# Reading the interface between a minibinder and UspA

One leucine stands out in this site on the universal stress protein UspA from Eubacteriales. It lies on the target strand that pairs with the starting minibinder's third strand, and both that strand and the binder's first helix rest against it.

Target sequence: MAENKKKILIPLDGTERSLHSIDYVKELFRKEDVTITLLNVLEIVIINDMMLSDTVVTNTQQESKATLEKAKARLQGYDVKTTSTFGYAADEILRKAREEKFDIIVMTKSSKKGLARLIGSVTRKVLQEITHSLLVVVPE

Starting binder, 73 residues: MTAAEVVELALELKKNKEVQPLSFRDENDGRSYFIHAYPNKDKDDDDDDDDVTVVVVLDADDDDAEYVRALFN

The predicted pose of the binder on its target:
């Protein structure tokens, strides 16, 4: 009989704030109970009717890789995969959670301002539209 | 309750398809936790999908809880 582990999706935006969610994941889950996917969504920007140049795309992907490897290093002992994708953050998070059947999404409460009542726009949209995964919102 | 225990309860509510908003306070460290379990909005009653959406907010204040409730009511 195959052992079932909970599949955890952790979206990261490259800020120090988003990396704090990892400390909570280690508090919440034992290594042996979970598999973790770290996701960075690279937003598409169109400037003057031009797509991003190959150089900008390559640099953005390198920054994403560095962010993901830094986060993965903080999860020693866990079963961790990293991935990045282009798109709009909330949409890609929801799509990936549905398509790959993640059990849990862990997100930070806010990406900026740190005032009370500031649930960030990405987290708010995920919270409003999530259907099957458990959403866990953690402080920064 | 600890944060890990709150998350385990939330998973149980989701597994059992229970609609139950709950708030907890950890008296040892003063952190507050909020679980909100809602029915899924499904237009097609013929499908048997999971029908409970569960959200946990860790270290929530009263404003966080009110905000989440307002989104679903």
């Amino acid at each position: 009989m195959a052992e079932n582990k909970k599949k955890i999706l952790i979206p990261l935006d490259g800020t120090e704030r988003s990396l704090h969610s990892i400390d909570y994941v280690k508090e919440l889950f034992r290594k042996e109970d979970v598999t973790i996917t770290l996701l960075n969504v690279l937003e598409i920007v169109i400037i003057n009717d031009m797509m991003l140049s190959d150089t900008v795309v390559t640099n953005t992907q390198q920054e994403s890789k560095a962010t993901l490897e830094k986060a993965k290093a903080r999860l020693q002992g866990y079963d961790v995969k990293t991935t990045s994708t282009f798109g709009y953050a909330a949409d890609e998070i929801l799509r990936k959670a549905r398509e790959e059947k993640f059990d849990i999404i862990v997100m930070t409460k806010s990406s900026k301002k740190g005032l009370a009542r500031l649930i960030g726009s990405v987290t708010r949209k995920v919270l409003q539209e999530i259907t099957h995964s458990l959403l866990v919102v953690v402080p920064e | 309750m600890t944060a890990a225990e709150v998350v385990e309860l939330a998973l149980e509510l989701k597994k059992n398809k229970e609609v139950q908003p709950l708030s907890f306070r950890d008296e040892n460290d003063g952190r507050s936790y909020f679980i909100h379990a809602y029915p899924n909005k499904d237009k097609d009653d013929d499908d048997d999908d999971d029908d409970v959406t569960v959200v946990v907010v860790l270290d929530a204040d009263d404003d966080d809880a009110e905000y989440v409730r307002a989104l679903f009511n």

Every structure and binding outcome here comes from computational prediction, with nothing measured. Each candidate is compared with the baseline, meaning the best design up to that point. Substitutions are always in the binder, and the leucine above is target L134.

## The second helix and the paired strand

The first candidate makes D63→Q in the second helix, where the aspartate has no lasting contact with the target. Adding it should make predicted binding about the same, so the baseline stays. The glutamine finds no partner either, which probably explains why removing the charge matters little.

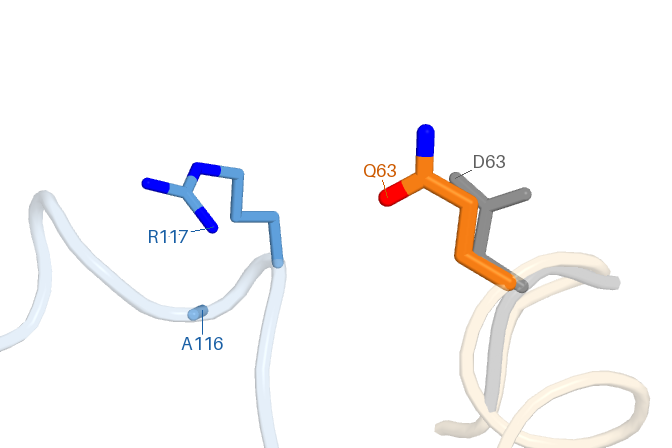
D63→Q near target A116 and R117, with the old side chain in gray, the new one in orange and target residues in blue. Throughout, dashed lines are the polar contacts of just the one model drawn; the text counts only contacts that most of the models share.

Next come A10→T and D64→E. A10, in the first helix, rests on target L134, while D64, in the second, forms a salt bridge with target K109. Compared with the baseline, the pair produces far looser predicted binding and is dropped. No reliable bound arrangement emerges. Threonine may crowd L134, or the longer glutamate may misplace its charge, but their effects cannot be separated.

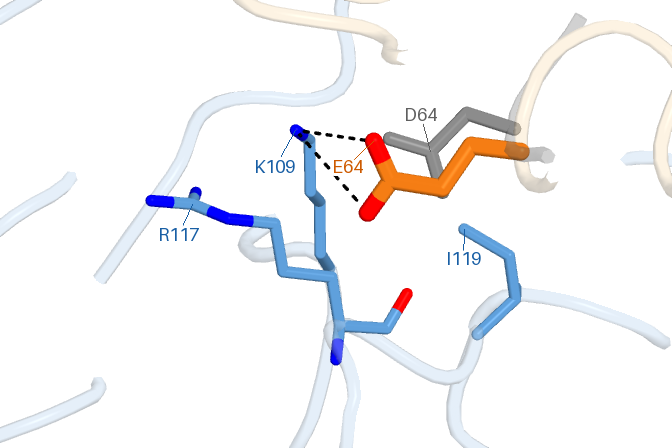
D64→E with target K109, R117 and I119.

L58→E changes a third-strand leucine that lies against target Y24, L28, V136 and V138 and pairs its backbone with V137. With this substitution, predicted affinity falls, so leucine stays. Glutamate keeps the pairing, still meets Y24 and V138, and adds contact with target P139 and a backbone hydrogen bond to K109, but leaves L28 and V136. The likely cost is holding a charge against a mostly hydrophobic patch.

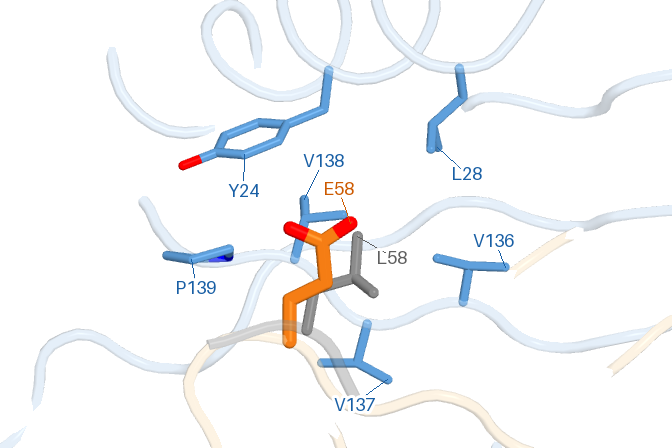
L58→E among target Y24, L28 and V136 through P139.

On the same strand, V54 touches target L134 and hydrogen bonds, backbone to backbone, with L135. Lengthening it through V54→L is predicted to weaken binding, and valine is retained. Leucine preserves the backbone bond but loses the L134 contact. Shape seems to matter here: valine branches at its beta carbon, which suits a strand, whereas leucine branches farther out.

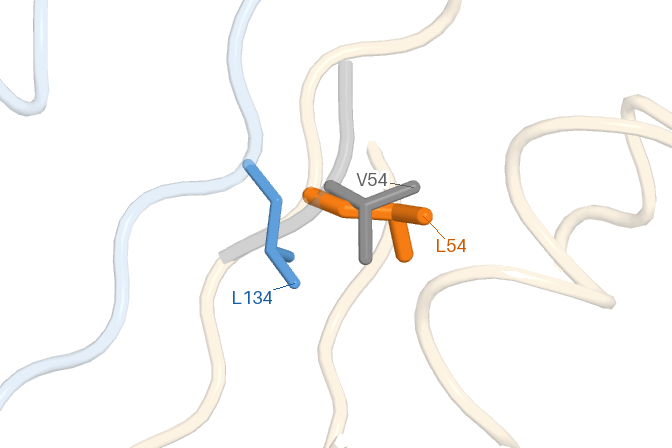
V54→L beside target L134.

## The first helix and third strand around target L134

K14→L replaces a first-helix lysine that lies along target H132 and S133 and hydrogen bonds to the H132 backbone. This binder is expected to bind more avidly, and it becomes the baseline. Leucine gives up the hydrogen bond but reaches L134 as well as H132 and S133. Binder V56 also shifts its contact from target V136 to L134. A compact nonpolar side chain plausibly seals this cluster better than a charged one.

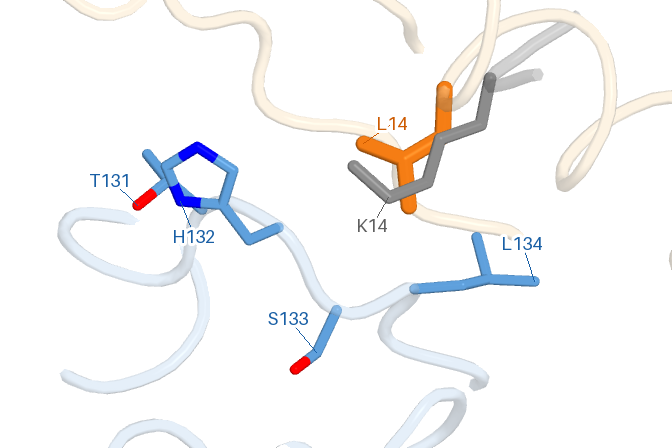
K14→L beside target T131 through L134.

The next candidate combines the reversal L14→K with L71→F. L14 covers target H132 through L134, and L71, in the second helix, touches target R124 and Q128. The variant's modelled affinity appears lower, so both leucines stay. Lysine touches the same stretch and bonds to the target's T131 and H132 backbones, while phenylalanine meets L127 and Q128. Partly burying the lysine's charge may cost more than those bonds repay, though F71 could contribute.

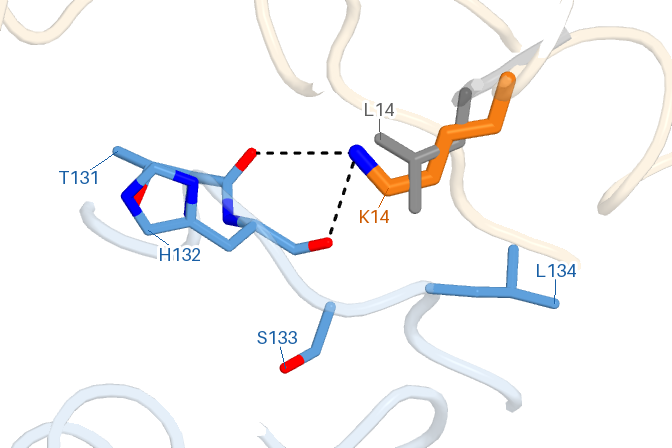
L14→K with target T131, H132, S133 and L134.

A10→W, V54→M and V56→I enlarge residues that all touch target L134. Both valines also pair with the target backbone at L135, and V56 with V137 too. Adding the set should make computed binding far weaker, and it is discarded. The binder has no dependable placement on the target. Overcrowding is a reasonable guess, with no single substitution shown to be responsible.

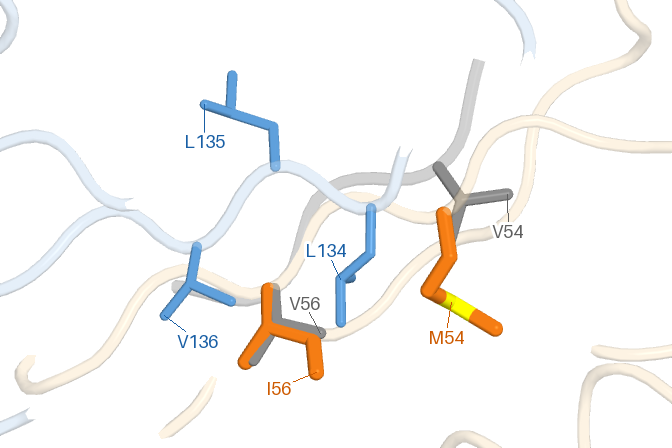
V56→I and V54→M opposite target L134, L135 and V136.

A10→N, L14→Y and V54→N put polar groups on residues that contact target L134, with L14 also covering H132 and S133. Against the baseline, they produce much looser predicted binding and are not kept. N54 retains its L134 contact and backbone bond, but N10 only grazes L134 and Y14 loses its hold. Together they probably make a poor covering for a hydrophobic side chain.

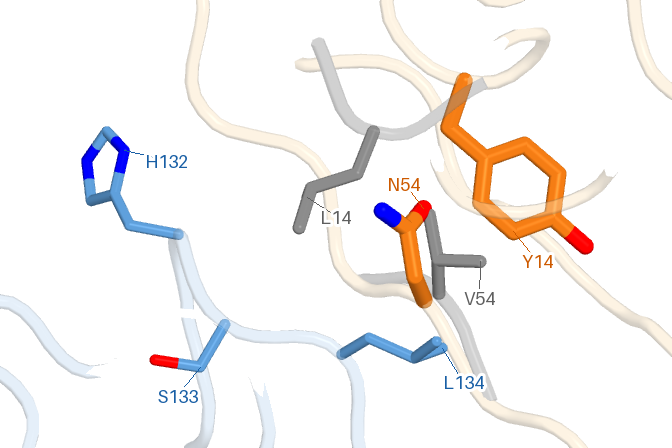
V54→N and L14→Y around target H132, S133 and L134.

V54→K alone places a charge where valine touches target L134 and pairs with L135. With it, predicted affinity falls sharply, leaving the baseline in place. Lysine keeps no stable contact, even through its backbone, and binder N40 and D51 lose touch with target T131. A long side chain that needs water seems incompatible with close strand pairing here.

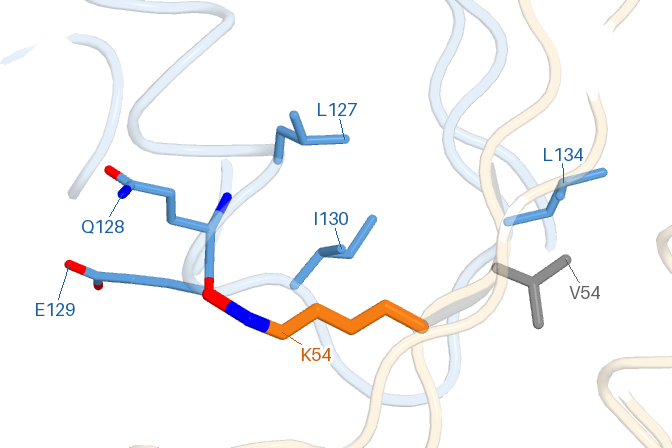
V54→K with target L127 through I130 and L134.

## The strand and second helix near target L127

Another candidate joins V52→I and V54→I in the strand with V68→R in the second helix. V52 brushes target T131, V54 meets L134 and the L135 backbone, and V68 rests on L127. The combination is predicted to leave binding about as it is, and is not adopted. I52 makes only glancing contacts and R68 leaves L127, while binder Y38 gains a bond to that residue's backbone. I54 keeps valine's contacts, consistent with a preference for beta-branched hydrophobic residues.

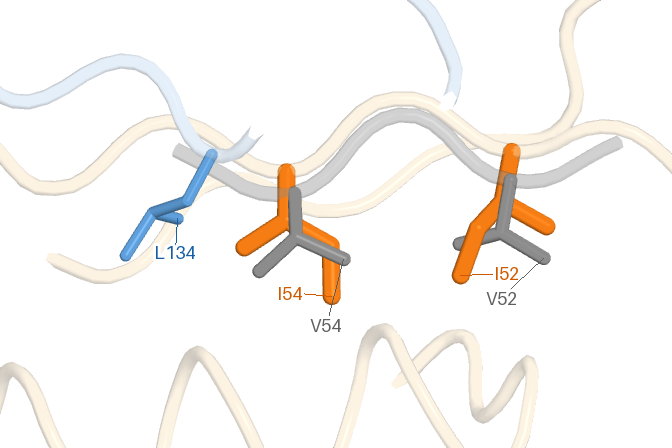
V54→I and V52→I, shown with target L134.

E8→M, V55→R and F72→M span both helices and the strand. E8 forms a salt bridge with target K6, V55 touches target L127 and L135, and F72 also meets L127. This binder is expected to bind far less avidly than the baseline, so it is set aside. Neither methionine holds a contact, and arginine touches L127 and bonds to its backbone but loses L135. The missing salt bridge and the charge among nonpolar residues are both plausible causes.

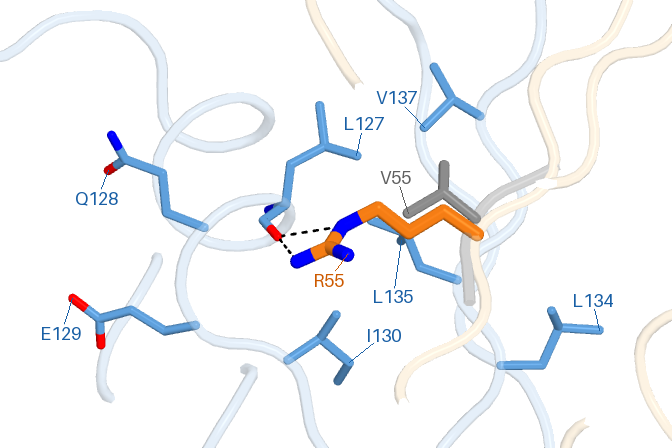
V55→R near target L127 through I130, L134, L135 and V137.

F72→W enlarges the second-helix ring that leans on target L127. Seemingly, this variant's predicted affinity is about the same as the baseline's, and phenylalanine stays. Tryptophan has no persistent target contact, while binder Y38 again bonds to the L127 backbone. That may compensate, or an aromatic ring here may simply contribute little.

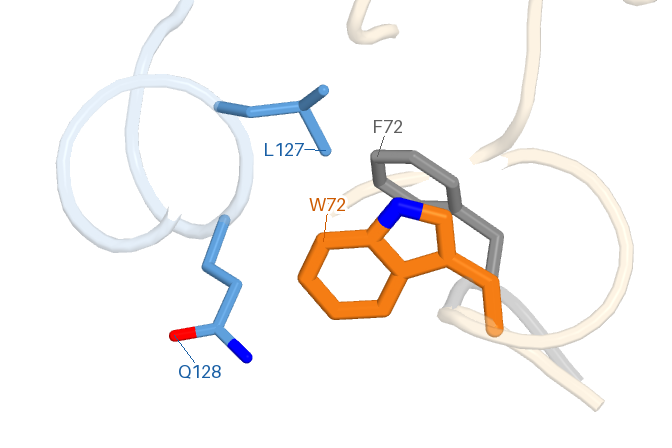
F72→W beside target L127 and Q128.

## The acidic loop and neighboring contacts

N40→A and D44→K sit in the binder's aspartate-rich loop. N40 touches target T131 and bonds to the Q128 backbone, whereas D44 has no regular partner. Adding both should make predicted binding tighter, and they enter the baseline. A40 only skims T131, but K44 forms a salt bridge with target E129. Binder D46 and D47 now pair with target R98, and D47 bonds to T131. The loop may be settling into a better match of charges, though neither substitution can claim the gain alone.

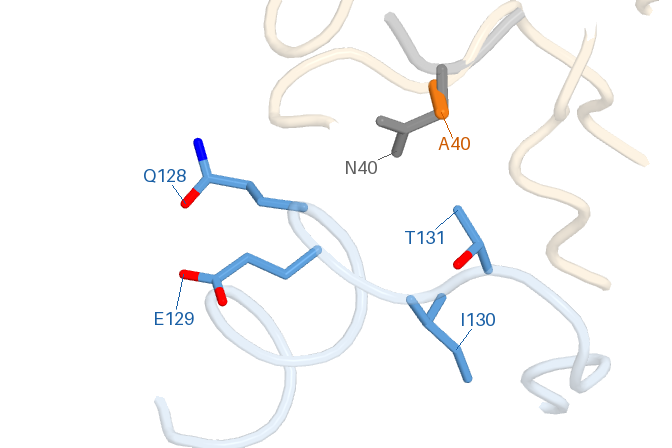
N40→A near target Q128 through T131.

L14→K now comes by itself, removing the leucine over target H132, S133 and L134. Compared with the baseline, it produces looser modelled binding, so leucine remains. Lysine bonds to the target's T131 and H132 backbones but misses L134, and the loop's salt bridges to R98 and E129 disappear. This supports the inference that nonpolar coverage is worth more here than added hydrogen bonds.

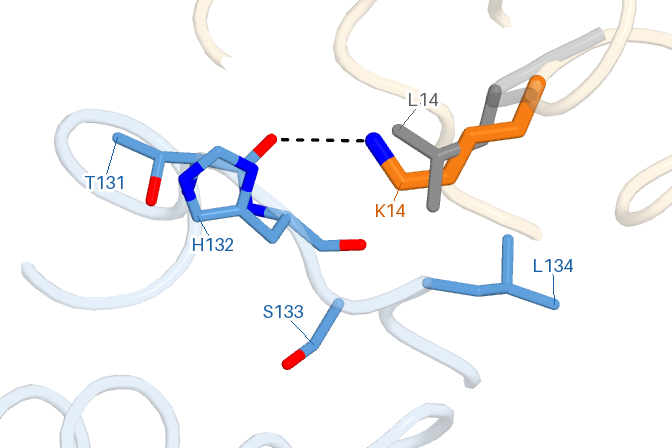
L14→K alongside target T131 through L134.

K44→A, L58→A and L71→M alter separate patches. K44 pairs with target E129, L58 touches target L28, V136 and V138, and L71 meets Q128. With all three, predicted affinity stays roughly where it was, and the baseline is unchanged. A44 has no partner and the R98 salt bridges vanish, while M71 spreads over target R124, L127 and Q128. A58 touches Y24 and V138 and keeps its backbone bond to V137. Gains may offset losses, but the tolerance for alanine suggests that glutamate's problem at 58 is its charge.

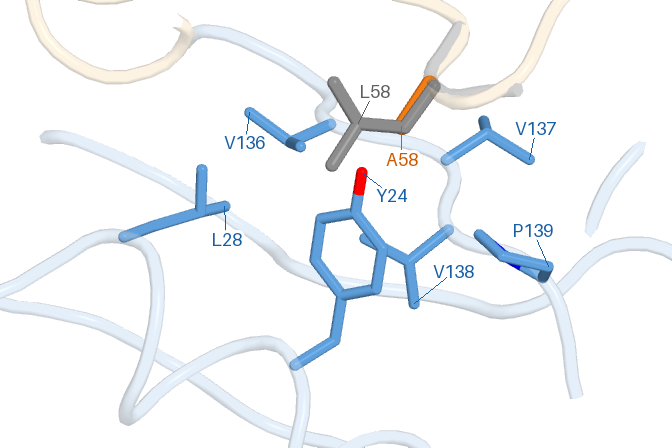
L58→A among target Y24, L28 and V136 through P139.

## Along target L127 to H132

L14→F and T53→V change the leucine over target H132 through L134 and a strand threonine that hydrogen bonds to the target's I130 backbone. This hydrophobic pair is predicted to weaken binding greatly and is rejected. Phenylalanine retains H132 and S133 but misses L134, valine touches I130 without the bond, and the loop's salt bridges are lost. The ring may fit poorly, the hydroxyl may be needed, or both.

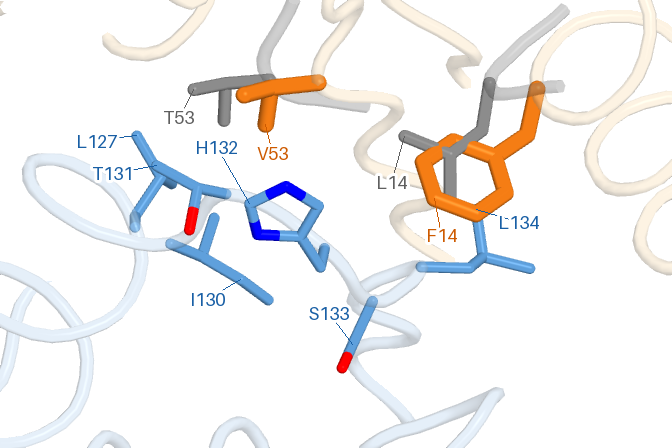
L14→F and T53→V with target L127 and I130 through L134.

F72→L exchanges the ring on target L127 for a smaller aliphatic side chain. The resulting binder is expected to bind more avidly and becomes the baseline. L72 still touches L127, and neighboring binder L71 now reaches it too. Leucine perhaps lets the helix sit more snugly than either aromatic residue allows.

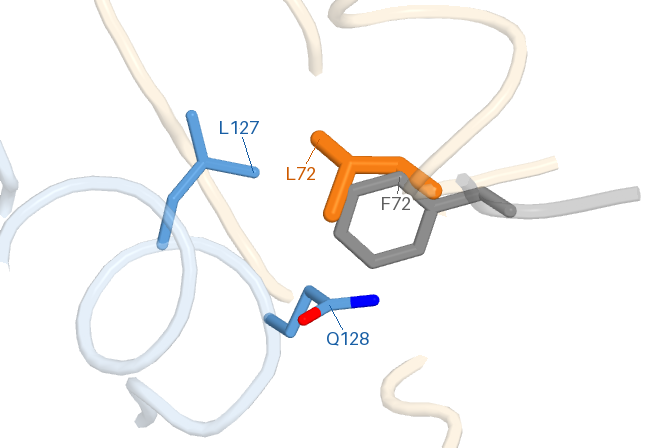
F72→L beside target L127 and Q128.

D29→T, D42→N and D51→A each remove a negative charge from a binder loop. D29 has no settled contact, D42 lightly brushes target Q128 and E129, and D51 hydrogen bonds to target H132. The variant's computed affinity appears higher, and all three are carried forward. N42 bonds to the Q128 backbone and rests against E129, while T29 stays unengaged and A51 only grazes T131. Less repulsion from E129 is a plausible reason, although D42→N is never tested alone.

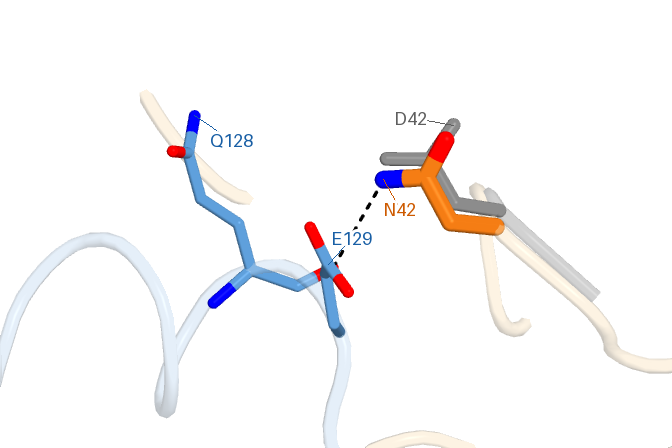
D42→N next to target Q128 and E129.

## The whole interface

The best design overall carries K14→L, D29→T, N40→A, D42→N, D44→K, D51→A and F72→L. It is predicted to bind far better than the starting binder, and its interface is modelled with confidence.

Final sequence: MTAAEVVELALELLKNKEVQPLSFRDENTGRSYFIHAYPAKNKKDDDDDDAVTVVVVLDADDDDAEYVRALLN

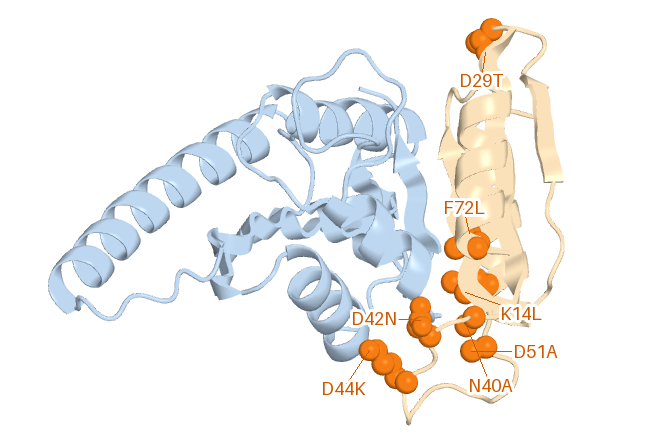
The final complex, with the target in pale blue, the binder in pale orange and side chains that differ from the start as orange spheres.

The predictions favor a binder strand whose positions 54, 56 and 58 pair with the backbone of target L135 and V137, plus a closely fitted nonpolar shell around target L134. Binder A10, L11, L14, V54 and V56 supply that shell. The clearest preferences are leucine at 14 and a beta-branched hydrophobic residue at 54. Position 58 seems more forgiving of small size than of negative charge.

Around target L127, the favored design uses aliphatic side chains at binder 55, 68, 71 and 72, with leucine preferred to an aromatic ring at 72. Polar contacts line the rim: binder T53 and N42 bond to the target backbone, and binder E8, R31 and D64 pair with target K6, E27 and K109, respectively. Binder D46 and D47 meet target R98, although the individual worth of these rim contacts is uncertain.

The predictions argue against lysine at 14 or 54, leucine at 54 and glutamate at 58. On the less direct evidence of combined substitutions, they also discourage crowding target L134 with bulky or polar groups, putting arginine at binder 55, and leaving an acidic residue facing target E129.